# Side-chain swaps in a minibinder against a Clostridium DUF4325 protein

The target was the DUF4325 domain-containing protein from Clostridium intestinale.

Target sequence: MKIKIGFENEDGSEEIKVFESLKLKGRALRRYLEVQDVLEDAQRVGTFNTSHFDLMMEFIVECFGNKFTTDELLDGVDIEDIYLHYKTLSKEIQDKTTKKMKNISKN

Starting binder: RTKILEMQMFIYEDENGEEVTFPIFYYKKKGKYYVLGIGDEDDVMFSFEASSDEEEELDAIAEDIKKKLIEKWEELQQ

Computed backbone of the complex, before any changes:
Amino acid sequence: MKIKIGFENEDGSEEIKVFESLKLKGRALRRYLEVQDVLEDAQRVGTFNTSHFDLMMEFIVECFGNKFTTDELLDGVDIEDIYLHYKTLSKEIQDKTTKKMKNISKN
Amino acid sequence: RTKILEMQMFIYEDENGEEVTFPIFYYKKKGKYYVLGIGDEDDVMFSFEASSDEEEELDAIAEDIKKKLIEKWEELQQ
């Protein structure tokens, strides 16, 4: 997936840069499962808070190869778009995992 | 610079037992305070600037946003 991040120049103008996510590999899938386990537990218990959103941002940054920081993400992208970007990454990973599980079942 | 002051997951259950979750953010950006709620459908969100960082005011805005999210979600279920 691709995301746009705004960076503020010294003169107050904004420069928009476009980044593309890395291909999904086993390390990224394992990290995703760890992140989702924490988020789902927090939602179930009712303890979802800002530390969980920080974790979502950390996962986004990792998926983009650490080419920007969580601070740059938070400052350069609207919060609702950050949230939706995580949901999009989550869906892409789930879709790929589902396809792999179906192939295993047929074999 | 953006700073998230608070985040919660607001869970709503309608009279048919259908459940939906709406993230709610309190945040500060460029010296101003905001409350944001994100809906279940694409492009559904509500955001309002607060006049202060007082918790009572932020919570009142959040309650108004929750009502708007519920109303929109129930409208889309028809």

All structures and changes in binding described here were predicted by computation, not measured.

## T2L

The binder's loop residue Thr2 rested on target Leu74 and made a backbone hydrogen bond to Asp75. Swapping it for leucine was predicted to destabilize the complex greatly. Leu2 touched target Leu74 and Ile79, but the hydrogen bond vanished, as did binder Lys29's salt bridge to target Asp78. The extra grease probably could not repay those polar losses.

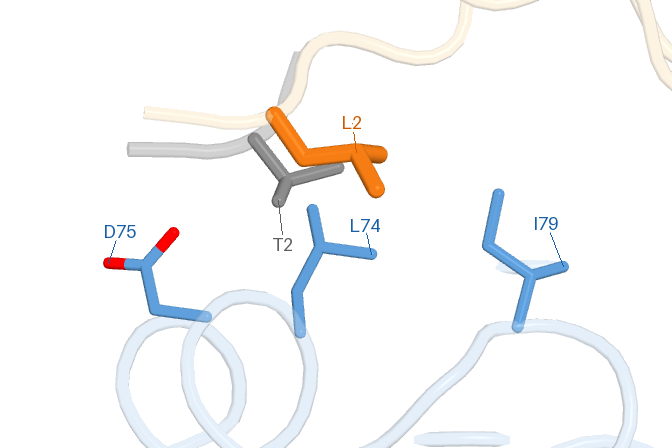
T2L near target Leu74, Asp75 and Ile79, with the old side chain gray, the new one orange and target residues blue. Here and below, any dashes link polar atoms that lie close in one sampled model; the text follows the consensus of the predictions, so the two can differ.

## M9Q

Met9, on the binder's first strand, lay against target Phe48 and Tyr83. With glutamine there, the predicted complex was much less stable. Gln9 touched target Gln43 and Phe48 but left Tyr83, perhaps leaving that ring poorly covered.

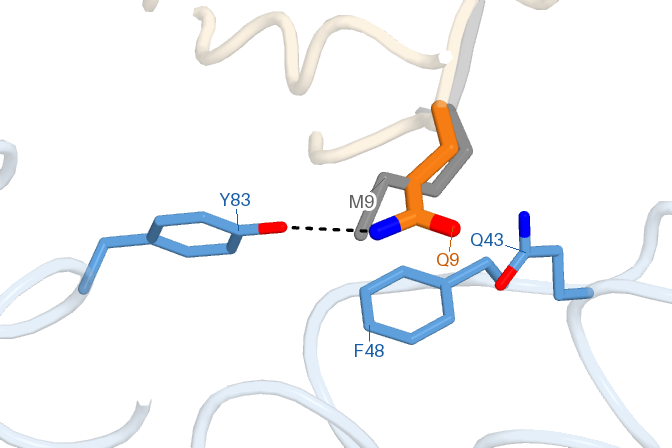
M9Q with target Gln43, Phe48 and Tyr83.

## M9T, F25Q and I38V

These swaps replaced binder Met9, Phe25 (second strand, against target Phe53 and Ile79) and Ile38 (third strand, against target Glu80 and Tyr83). Together they were predicted to destabilize the complex severely. Thr9 hydrogen-bonded to the target's Phe48 backbone and Gln25 to its Tyr83, while Val38 kept only Tyr83. Trading hydrophobic packing for hydrogen bonds likely hurt, though no single swap could be blamed.

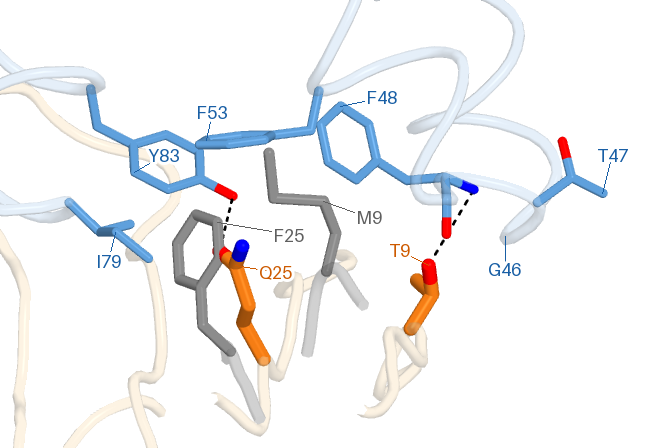
F25Q and M9T with target Phe48, Phe53, Ile79 and Tyr83.

## P23L

Pro23, on the binder's second strand, sat against target Tyr83. Leucine brought a large predicted loss of stability. Leu23 still touched Tyr83, but binder Met9 moved off that ring toward target Gln43, suggesting that the two bulky side chains competed for space.

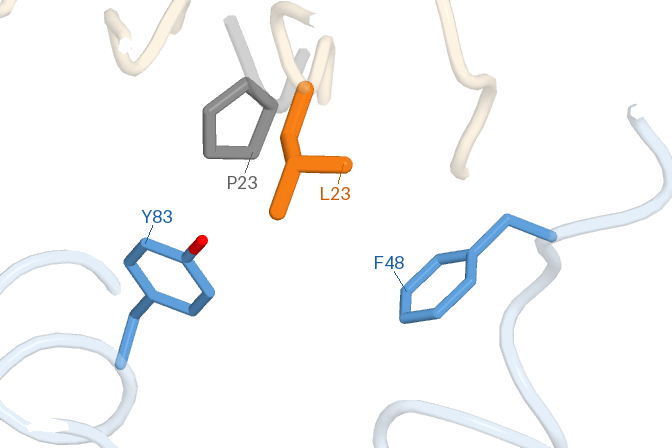
P23L beside target Phe48 and Tyr83.

## M9S

This design put serine in place of binder Met9, the partner of target Phe48 and Tyr83. It was predicted to destabilize the complex sharply, and no reliable binding arrangement emerged. Serine was presumably too short to cover either ring.

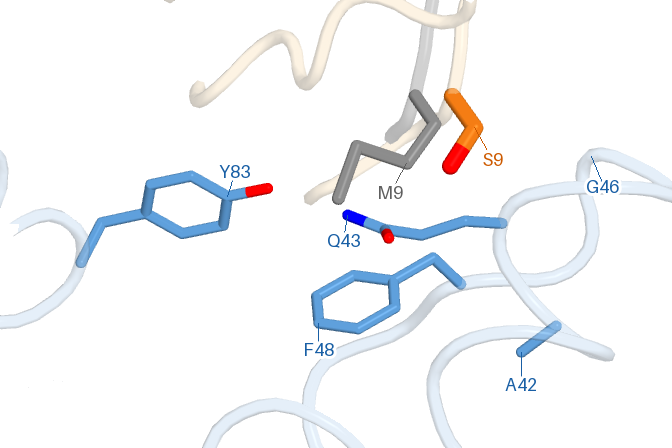
M9S with target Gln43, Phe48 and Tyr83.

## I4L, F25E and I38M

Ile4, on the binder's first strand, touched target Thr50, Phe53 and Leu74. It was swapped along with Phe25 and Ile38, which covered target Phe53, Ile79, Glu80 and Tyr83 between them. Predicted stability fell steeply, and the binder could not be placed with confidence. A charged Glu25 facing a hydrophobic patch was a plausible cause, but was not tested alone.

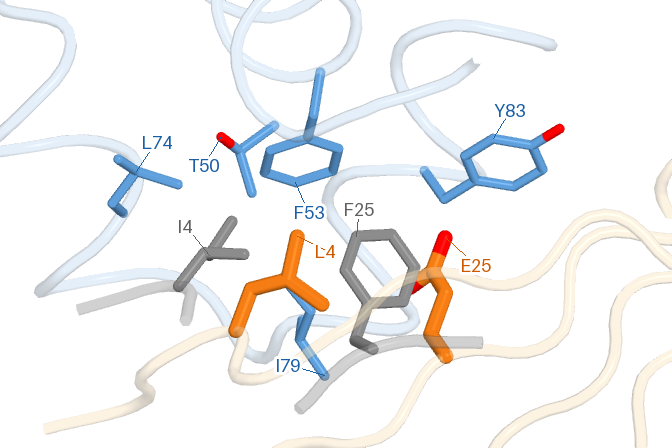
I4L and F25E with target Thr50, Phe53, Leu74 and Ile79.

## R1L, I4V and L36E

Binder Arg1 grazed target Asp75, Ile4 met Thr50, Phe53 and Leu74, and third-strand Leu36 rested on target Ile79 and Glu80. The combined swaps were predicted to be strongly destabilizing. Leu1 and Val4 kept the old contacts, but Glu36 lost Ile79 and sat beside target Glu80, as did binder Glu49. Repulsion among these acids may have contributed.

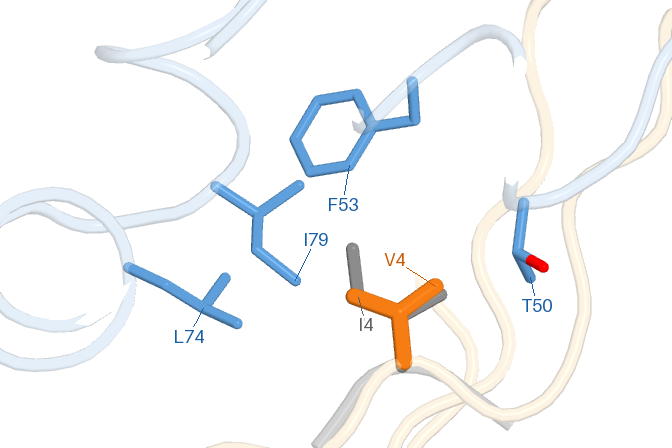
I4V with target Thr50, Phe53, Leu74 and Ile79.

## F25L

Here only binder Phe25, lying on target Phe53 and Ile79, was changed. Leucine was predicted to destabilize the complex heavily, leaving no trustworthy pose. Hydrophobicity alone apparently could not replace the flat ring.

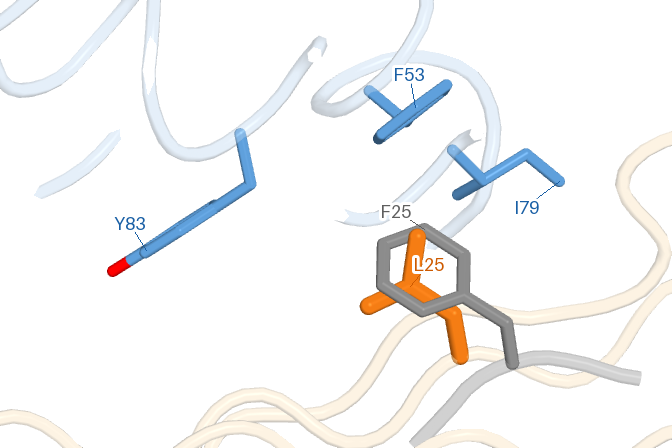
F25L with target Phe53, Ile79 and Tyr83.

## F25W

Tryptophan put a larger ring where binder Phe25 met target Phe53 and Ile79. The modelled complex was far less stable and its arrangement uncertain. The indole may have been too wide for the site.

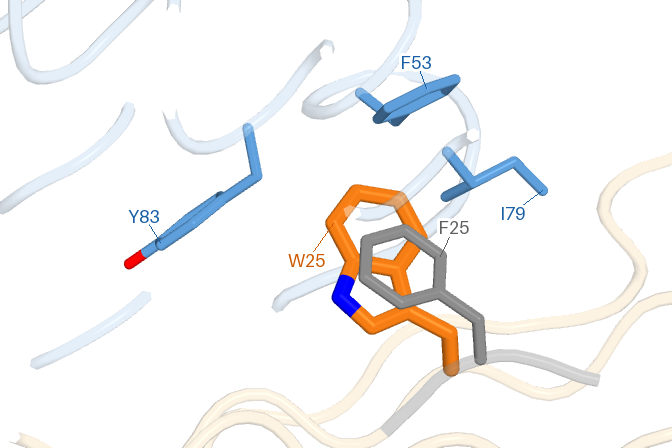
F25W with target Phe53, Ile79 and Tyr83.

## L5V, K29R and L36M

Binder Leu5 brushed target Thr50, Lys29 paired with target Asp78, and Leu36 covered target Ile79 and Glu80. These chemically conservative swaps were predicted to destabilize the complex greatly. Without a dependable pose, the contacts offered no explanation.

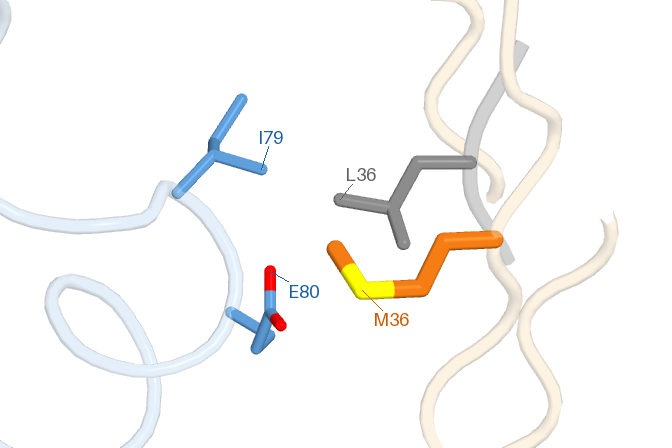
L36M beside target Ile79 and Glu80.

## F25A

Alanine removed the ring that binder Phe25 laid on target Phe53 and Ile79. A large destabilization was predicted, again with no convincing placement. A methyl group probably left the patch bare. The starting binder remained the working design.

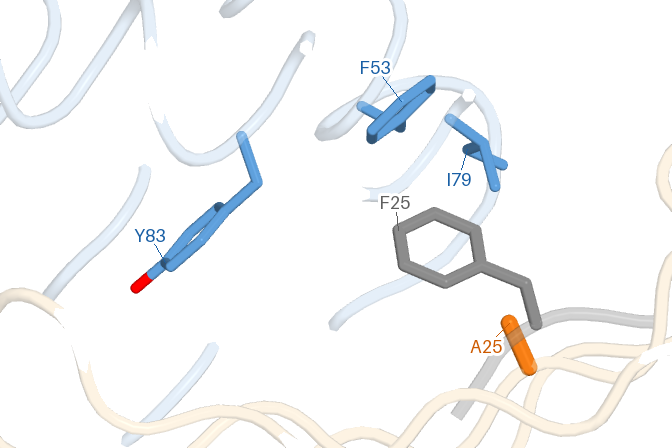
F25A with target Phe53, Ile79 and Tyr83.

## M7I, M9Q and E49K

On the binder's first strand, Met7 touched target Phe48, Asn49 and Thr50, and Met9 touched Phe48 and Tyr83. Binder Glu49, on the fourth strand, had no lasting target contact. The three swaps were predicted to stabilize the complex, and this became the working design.

Ile7 kept the old contacts and added target Phe53, Gln9 lay on target Gly46 and Phe48, and Lys49 formed a salt bridge with target Glu80. Binder Arg1 and Asp40 gained bridges to target Asp75 and Lys87, although Lys29 lost its bridge to Asp78. Since M9Q alone had fared badly, broader packing at position 7, the charge reversal, or both probably outweighed or changed its effect.

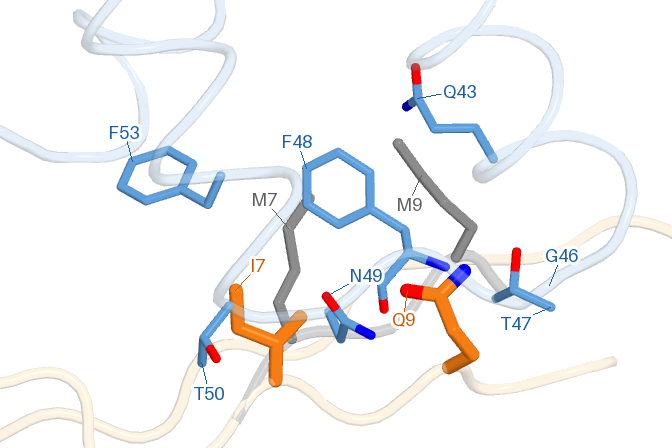
M7I and M9Q with target Gly46, Phe48, Asn49, Thr50 and Phe53.

## T21N

In the working design, second-strand Thr21 only skimmed target Gln43 and Gly46. Asparagine was predicted to leave stability about the same and was not kept. Asn21 hydrogen-bonded to the backbone of target Arg44, but an edge bond like this may offer little more than water does.

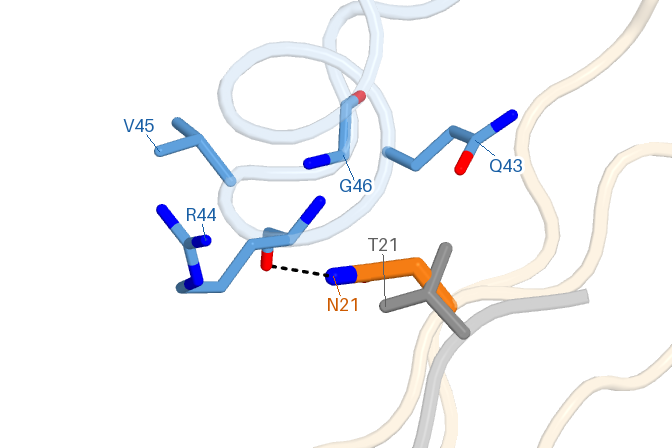
T21N near target Gln43, Arg44 and Gly46.

## T2P, F25Y and M45F

Binder Thr2 now hydrogen-bonded to target Leu74 and Asp75, Phe25 covered target Phe53 and Ile79, and fourth-strand Met45 touched target Tyr83 and Leu84. Swapping all three was predicted to destabilize the complex severely. Tyr25 kept its partners and Phe45 added target Glu80, while Pro2 touched Leu74 and Ile79 without hydrogen bonding. Proline lacks both a hydroxyl and a backbone NH, making it a suspect, though the other swaps may have shared the blame.

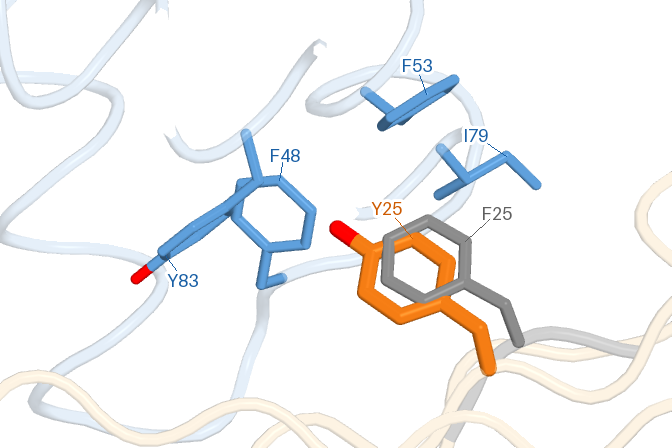
F25Y with target Phe48, Phe53, Ile79 and Tyr83.

## P23L alongside Ile7, Gln9 and Lys49

In the working design, Pro23 made only glancing contact with target Tyr83. Swapping in leucine was predicted to stabilize the complex, and it was carried forward. Leu23 spanned target Phe48 and Tyr83, Gln9 gained a hydrogen bond to the target's Gln43 backbone, and binder Ile4 regained target Leu74. Leucine probably filled space vacated by Met9, which would explain why the same swap had fared poorly with methionine present.

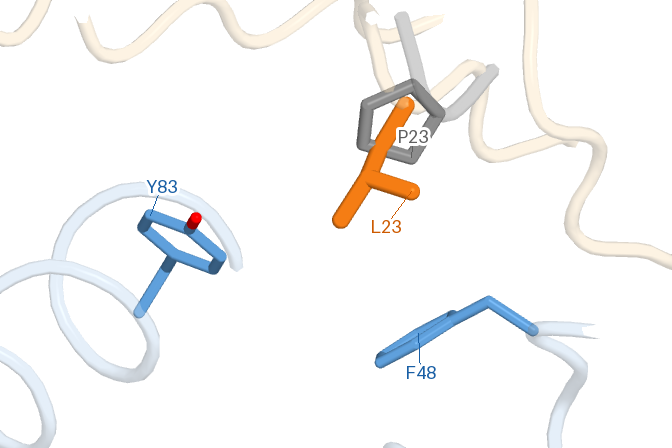
P23L beside target Phe48 and Tyr83.

## K29H

Lys29, on the binder's second strand, by now only brushed target Asp75 and Asp78. Histidine made no clear difference to predicted stability and was not kept. His29 had no steady target contact, suggesting that this position had become dispensable.

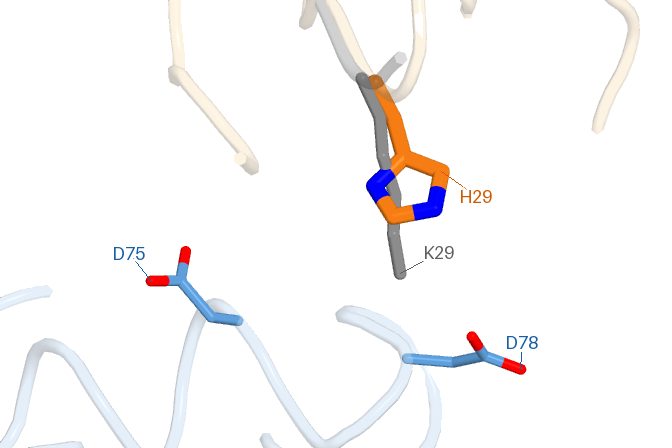
K29H near target Asp75 and Asp78.

## What this target wants from a binder

The best design carried M7I, M9Q, P23L and E49K. It had a confidently modelled interface and was predicted to form a much more stable complex than the starting binder.

Final binder: RTKILEIQQFIYEDENGEEVTFLIFYYKKKGKYYVLGIGDEDDVMFSFKASSDEEEELDAIAEDIKKKLIEKWEELQQ

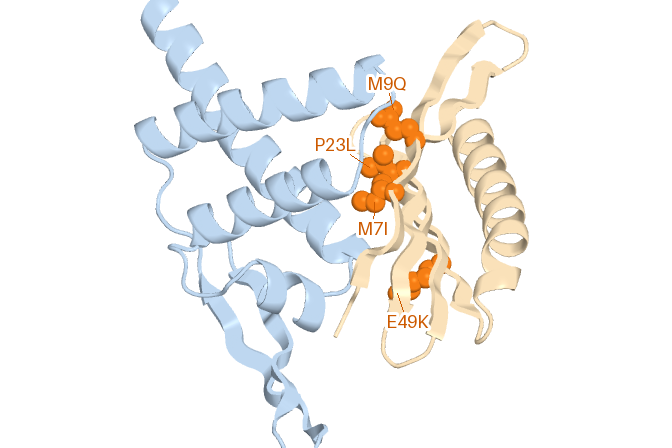
The final complex, with the target pale blue, the binder pale orange and the changed side chains as orange spheres.

The predictions favored hydrophobic cover for target Phe48, Phe53, Leu74, Ile79 and Tyr83, supplied by binder Ile4, Ile7, Leu23, Phe25, Tyr27, Leu36, Ile38 and Met45. Position 25 favored phenylalanine, as smaller and larger replacements each failed alone. Positions 9 and 23 appeared coupled: Leu23 helped beside Gln9, which finally hydrogen-bonded to the backbone of target Gln43, Thr47 and Phe48.

Around that core, the favored design kept Thr2 hydrogen-bonded to target Leu74 and Asp75, and set binder Lys49 against target Glu80 and binder Asp40 against target Lys87. The predictions argued against losing Thr2's hydrogen bonds, shortening position 9, crowding Met9 with Leu23 and, less certainly, placing acids near target Glu80.